Mutations in a minibinder against ATPase P

The starting design is a 69-residue minibinder modelled with its first helix and a β-strand against ATPase P from Desulfarculaceae, whose sequence here may cover just one domain. All structures and binding effects on this page are computed, not observed.

Target sequence: MPLVVEVPGWRRLELGHLVLDLNGTLALDGALISGVDALVRSLGERLACHLVTADTFGTAKDLFGPSVRVARITSGREGEQKRDIVEALGAQGVVALGNGANDALMLAAAALGIAVLGPEGAAPAALTAADVVCAGPLEALGLLTNPDRLRATLRR

Starting design: SKIRRLFRKALLRLAAALLKNKDNEGRYLAVRIKRFREEDGFIIVELSAISNDGETVEFYARIPISEIN

Predicted structure:
């Protein structure tokens, strides 16, 4: 069932997909930030979750188990590839999380773009492309599990 | 352009001050940019921040462009 949030003065969000950048967004120095896996698994009961990564060694599928699909990208033009994944899923049904300059296009394209200003920081381009900036991945995922907070953040 | 780059830097500083500064650590979960503009040598930014108890707080920042570079 999609996550439906009526946002006064802005739009009705009908989110069916969660698109996740890994490095810098959900992970610090290559390790998932504590608590992220539980929240992503919980959201996977309601949203189709996609991890966007180069996944050079094929290990991304092990981070969250079967609850998360891996959307593989190649080096070069990564931002465009991430945006294309969002568009292919139907951008109006997508919430995207990212922190880097190569996330700006997908954050702008998604119905809800969330920039994560976590321990590795965030690119200025991601901040301006996003609809909201969160203090970390737990805070960003927490907005999706607490629709009243999301509504309060986004209302116009 | 140049104004967009300055705005991006201003937003990073403001977001970091609200979300990551030790005096505010854990107080705010997220910020949303409501409005921004350049006016008379300043970058004007209106923000709303979500506190850890779910209430919103409005912020207004007027930053000299000279302090952003």
């Amino acid at each position: 069932m999609p996550l439906v949030v009526e946002v006064p003065g802005w739009r009705r969000l009908e989110l069916g997909h969660l698109v996740l950048d890994l490095n810098g967004t959900l992970a610090l120095d290559g390790a998932l930030i504590s608590g992220v896996d539980a929240l992503v698994r919980s959201l996977g009961e309601r949203l189709a979750c996609h991890l966007v990564t180069a996944d050079t060694f094929g290990t991304a599928k092990d981070l969250f188990g079967p609850s998360v699909r891996v959307a593989r990208i190649t080096s070069g033009r990564e931002g465009e590839q991430k945006r294309d994944i969002v568009e292919a899923l139907g951008a109006q049904g997508v919430v995207a999380l990212g922190n880097g300059a190569n996330d700006a296009l997908m954050l702008a394209a998604a119905a809800l773009g969330i920039a994560v200003l976590g321990p590795e920081g965030a690119a200025p381009a991601a901040l301006t492309a996003a609809d909201v900036v969160c203090a970390g991945p737990l805070e960003a995922l927490g907005l999706l599990t607490n629709p009243d907070r999301l509504r309060a953040t986004l209302r116009r | 352009s140049k104004i967009r780059r300055l705005f991006r830097k201003a937003l990073l500083r403001l977001a970091a001050a609200l979300l990551k500064n030790k005096d505010n650590e854990g107080r705010y979960l997220a910020v949303r940019i409501k409005r921004f503009r350049e006016e008379d040598g300043f970058i004007i930014v209106e923000l709303s921040a979500i506190s850890n108890d779910g209430e919103t707080v409005e912020f207004y920042a007027r930053i000299p462009i000279s302090e952003i570079n």

Residues numbered above 100 belong to the target, and the others to the binder. The binder's first strand pairs with the edge of a target strand, through backbone hydrogen bonds from Val31 to Val133 and from Leu29 to Ala135. On the binder's helix, Arg8 and Leu12 rest on the target helix around Pro124, while Leu19 covers Val133, Cys134 and Ala135. Arg32 and Thr56 reach the target's C-terminal end.

Following R8L + R32E, the binder is predicted to bind much more weakly. Arg8 hydrogen-bonds to Thr128, and Arg32 to the backbone of Thr153 and Arg155. Leucine's side chain cannot make such bonds, and glutamate cannot donate one to a backbone carbonyl, though its charge might seem to suit nearby Arg156. The variant has no reliable placement, so the cause is uncertain.

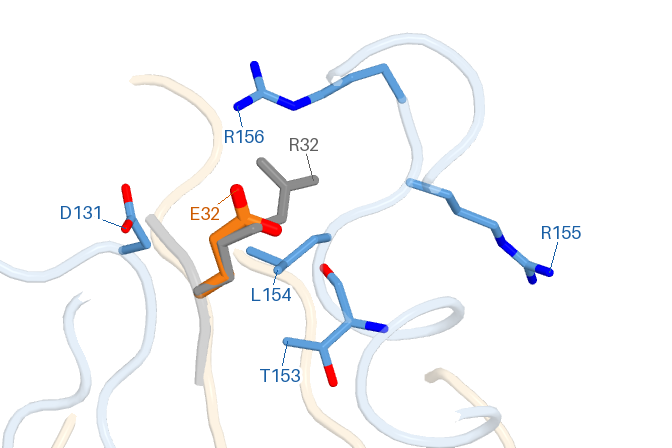
R32E near target Asp131 and Thr153 to Arg156, with the old side chain gray, the new one orange and target residues blue. These views use one predicted model apiece and draw its polar contacts as dashes; the text follows the consensus of the predictions, so the two can differ.

With L29D + N52E in place, the binder is expected to bind worse. Leu29 lies against Glu139 and Arg149, so aspartate removes a nonpolar surface and may be repelled by the glutamate. Asn52, in a loop, has no lasting target contact. The model finds no convincing binding mode for the pair.

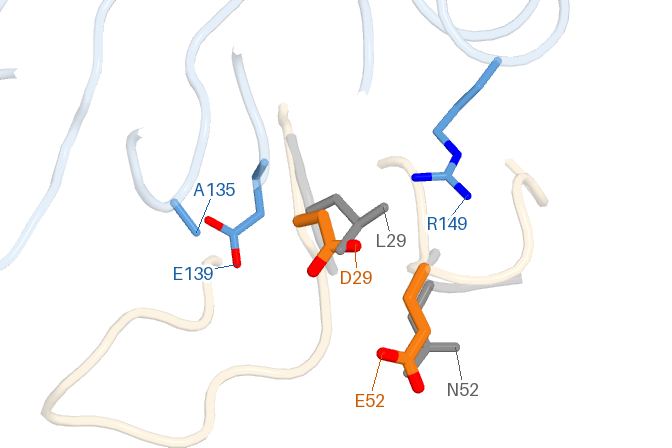
L29D + N52E with target Ala135, Glu139 and Arg149.

When you put F7Y into the binder, predicted affinity falls. Phe7, on the first helix, does not consistently touch the target, yet adding a hydroxyl leaves the complex poorly defined. The contacts do not explain this.

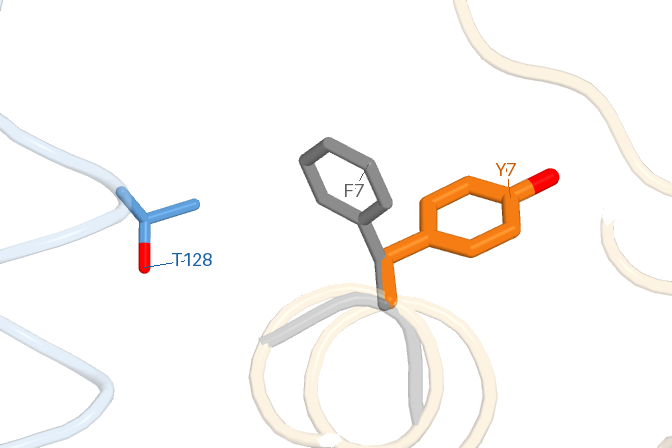
F7Y with target Thr128.

Compared with the best design so far, still the starting one, L12V + A30S gives much looser predicted binding. Leu12 sits on Pro124 and Leu127, which the shorter valine may struggle to reach. Serine adds a polar group where Ala30 meets Cys134. Either could be responsible, and the variant cannot be placed with confidence.

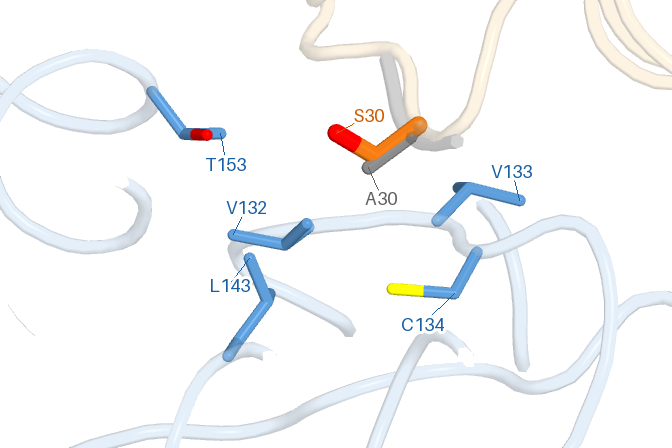
A30S with target Val132 to Cys134, Leu143 and Thr153.

Following A30V + I50A, modelled binding is much weaker, with no dependable arrangement of the chains. Valine puts a branch next to the paired backbone at Cys134. Ile50, on the second strand, only grazes Arg149, Ala152 and Thr153, but shortening it might also weaken the binder's own fold.

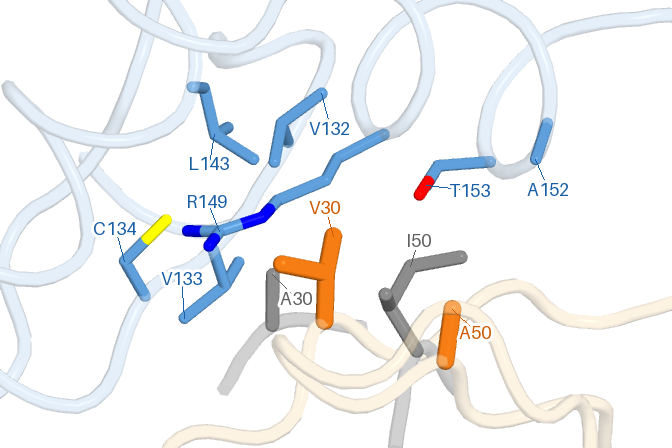
A30V + I50A with target Val132 to Cys134, Leu143, Arg149, Ala152 and Thr153.

With K20E + Y28R in place, the binder is expected to bind far worse. Lys20, on the helix, donates hydrogen bonds to the backbone of Leu117 and Ala135, which glutamate cannot do. Tyr28, in a loop, merely brushes Ala135. Lost lysine bonds are a reasonable guess, but the variant's position is unresolved and neither mutation is tested alone.

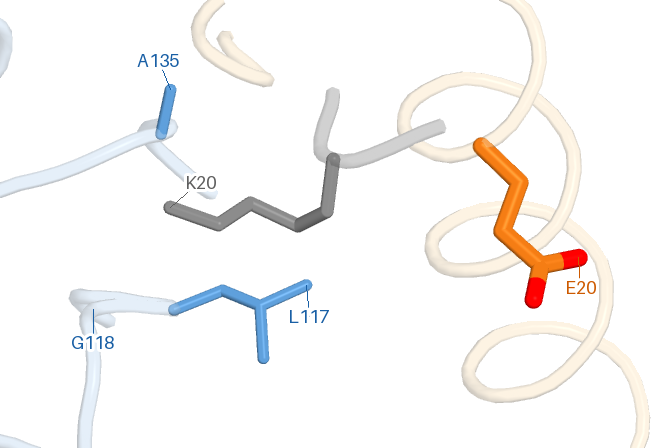
K20E with target Leu117, Gly118 and Ala135, the variant laid onto the earlier design's pose.

When you put F7I + L19Q into the binder, computed affinity drops sharply. Glutamine brings a polar amide to the nonpolar patch of Val133, Cys134 and Ala135 that Leu19 covers. Position 7 has already proved sensitive despite lacking steady contacts, so both mutations may matter. No trustworthy complex emerges.

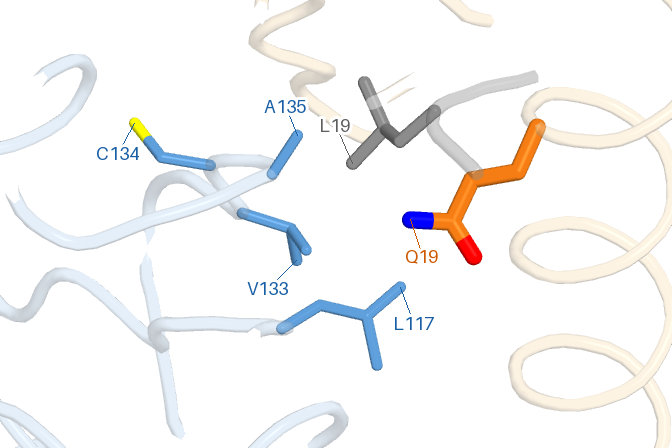
L19Q with target Leu117 and Val133 to Ala135.

Relative to the starting design, R8Q + T56R produces tighter predicted binding. Gln8 stays on Pro124 and Thr128, though without arginine's hydrogen bond or its contact with Ala125. On the third strand, Thr56 simply rests on Ala152, whereas Arg56 hydrogen-bonds to the backbone of Ala152 and Arg155. These bonds may outweigh the like charge of Arg155, although the two mutations are not separated. Both are carried forward.

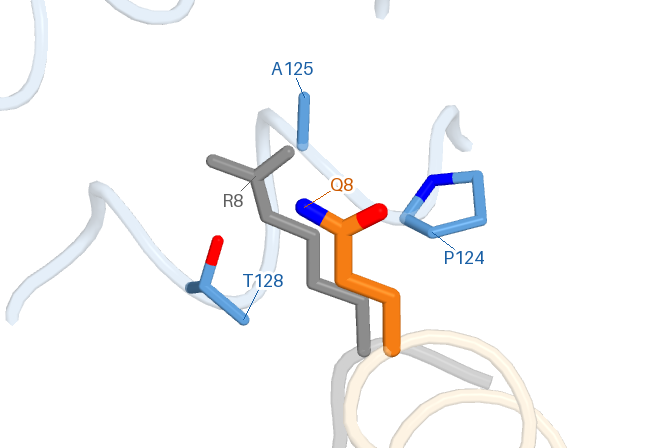
R8Q with target Pro124, Ala125 and Thr128.

Following Q8D + A30G, the binder is predicted to bind more weakly. The shorter Asp8 keeps Pro124 but loses Thr128, and Gly30 only skims the target strand. Leu29 also loses its backbone bond to Ala135 and its contact with Glu139, perhaps because glycine makes the strand more flexible.

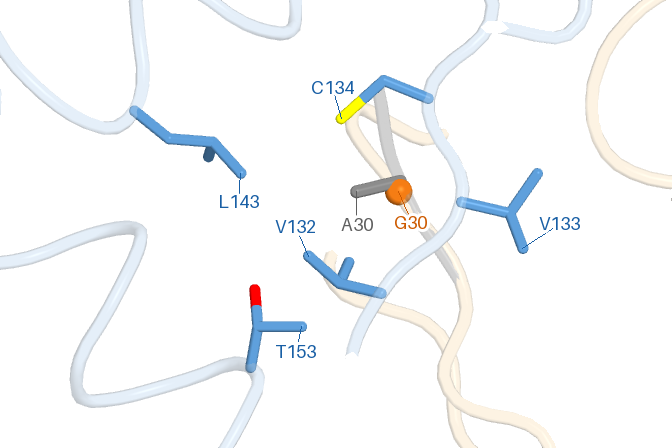
A30G with target Val132 to Cys134, Leu143 and Thr153.

With I33Y in place, the binder is predicted to bind better. At this first-strand position, isoleucine lightly touches Leu127 and tyrosine lightly touches Thr128. The gains appear on the binder's helix, where Phe7 now meets Thr128 and Leu11 meets Leu127, so the ring may help indirectly by reseating that helix. Tyr33 is kept.

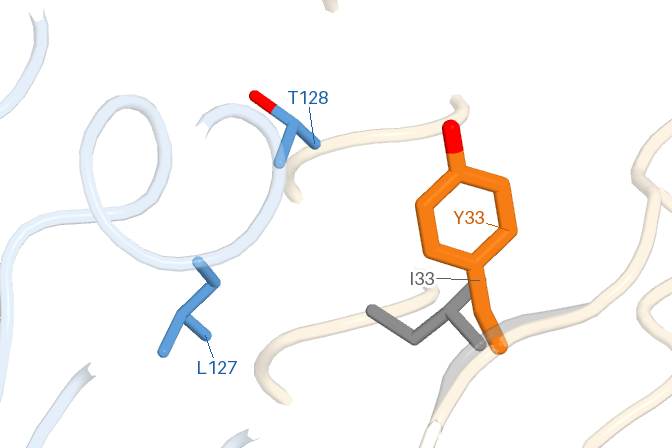
I33Y with target Leu127 and Thr128.

When you put L19F + N52A into the binder, predicted affinity rises. Phe19 covers the same patch as leucine and extends to Leu117, which Leu12 now also reaches. Lys20 loses its hold on Leu117, and Leu11 comes off Thr128. Position 52 stays clear of the target, so wider nonpolar coverage is the likelier explanation, though unproven. Both mutations join the best design so far.

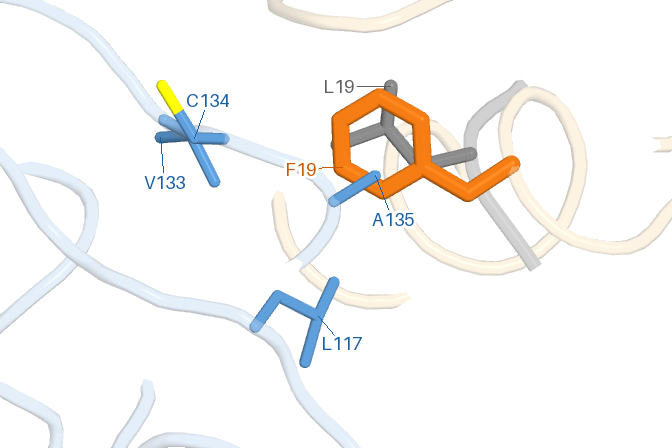
L19F with target Leu117 and Val133 to Ala135.

Against the best design so far, A30T produces much looser modelled binding. Threonine keeps the contact with Cys134 and adds Leu143, but neighboring Val31 no longer packs against Val133. A branch so near the backbone may disturb the strand pairing, which would also fit the design containing A30V.

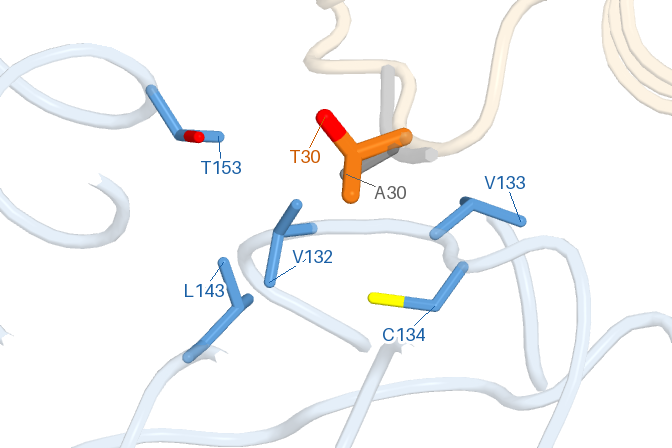
A30T with target Val132 to Cys134, Leu143 and Thr153.

Following G54L, the binder is expected to bind about as strongly as before. Gly54, on the third strand, has no steady contact, while leucine reaches Asp148 and Arg149. These charged partners may offer little reward for a nonpolar side chain. The mutation is not retained here.

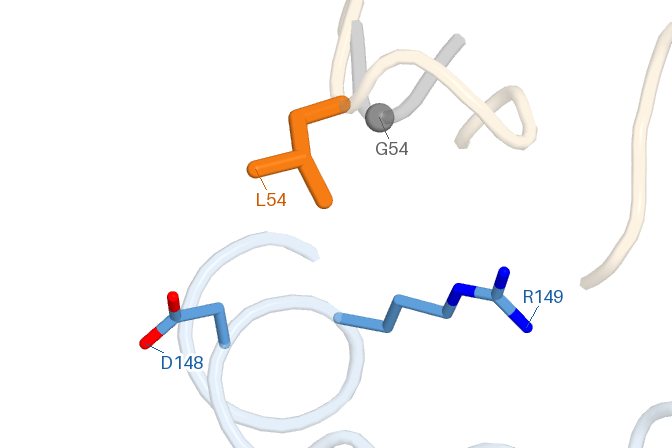
G54L with target Asp148 and Arg149.

With R32I in place, the binder is predicted to bind worse. Isoleucine keeps Leu154 and gains Val132, but gives up arginine's hydrogen bond to the Thr153 backbone and its contact with Arg156. Ile50 also leaves Ala152. As in the design containing R32E, removing the like charge beside Arg156 brings no net benefit, suggesting that arginine's reach and hydrogen bonding matter more.

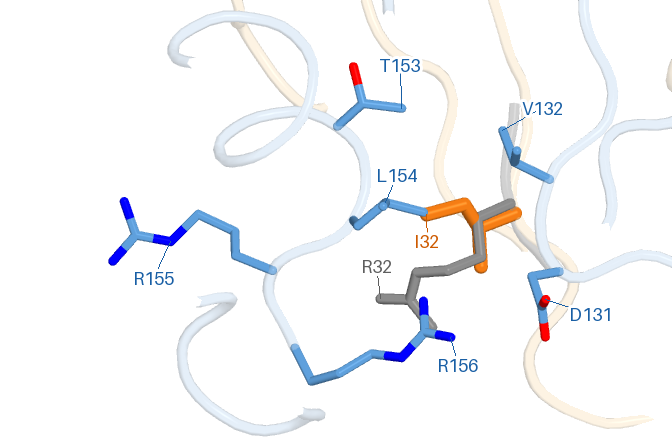
R32I with target Asp131, Val132 and Thr153 to Arg156.

When you put A30M into the binder, predicted affinity roughly holds. Methionine extends beyond Cys134 to Leu143, Arg149 and Thr153. Elsewhere, Gln8 gains Ala125 and both Leu11 and Phe36 gain Thr128, while Leu29 loses Arg149 and Ile50 loses Ala152. A flexible, unbranched chain appears to fit where threonine does not, so size alone is probably not the constraint. Ala30 stays.

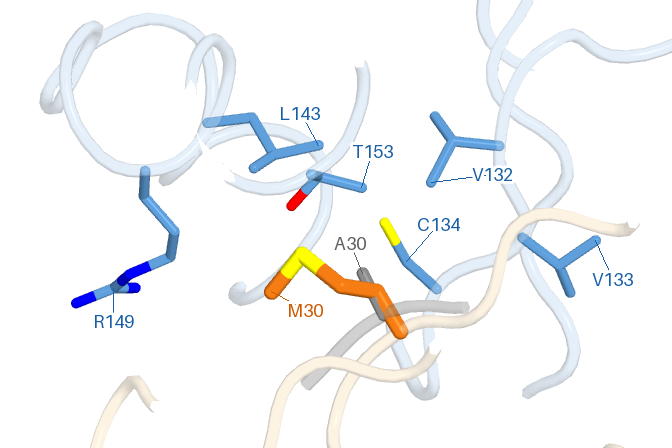
A30M with target Val132 to Cys134, Leu143, Arg149 and Thr153.

Compared with the best design so far, V31L + G54L produces tighter predicted binding. Leu31 keeps valine's backbone bond and packing with Val133, and Leu54 lies against Arg149. Gln8 gains Ala125, Leu11 gains Thr128 and Lys20 bonds to the Ala135 backbone, while Ala30 comes away from Cys134. Since G54L alone makes little difference, the gain probably needs Leu31, by itself or with Leu54, although its own contacts do not show why. Both are kept.

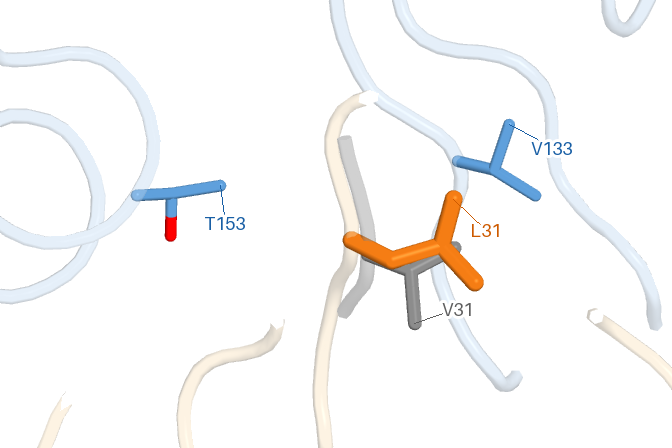
V31L with target Val133 and Thr153.

This last design is the best overall, combining R8Q + L19F + V31L + I33Y + N52A + G54L + T56R. It is predicted to bind far better than the starting design, with a confidently modelled interface.

Final design: SKIRRLFQKALLRLAAALFKNKDNEGRYLALRYKRFREEDGFIIVELSAISADLERVEFYARIPISEIN

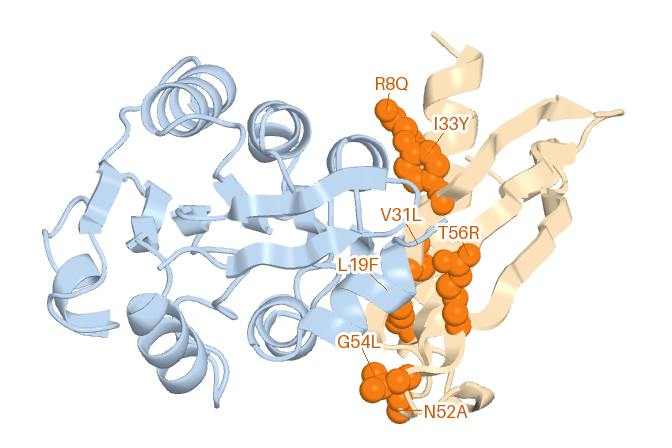
The whole final complex, with the target pale blue, the binder pale orange and the side chains that differ from the start as orange spheres.

The predictions favor a binder that pairs its backbone with the target's Val133 and Ala135 through Leu31 and Leu29. Around that pairing, they favor nonpolar side chains on the helix: Leu11 and Leu12 over the Pro124 to Thr128 surface, and Phe19 across Leu117 and Val133 to Ala135. Hydrogen-bond donors suit the margins, with Gln8 and Tyr33 at Thr128, Lys20 at the Leu117 and Ala135 backbone, and Arg56 at the Arg155 backbone. Arginine is also preferred at position 32, despite the positive charge nearby, although the final model shows it only packing on Leu154 and Arg156.

Position 30 does best with alanine or methionine, and the predictions disfavor threonine there, as well as tyrosine at 7 and isoleucine at 32. Evidence from paired mutations, which is less certain, also argues against glycine, serine or valine at 30, a shorter side chain at 12, a polar one at 19, and acidic residues at 8, 20, 29 or 32.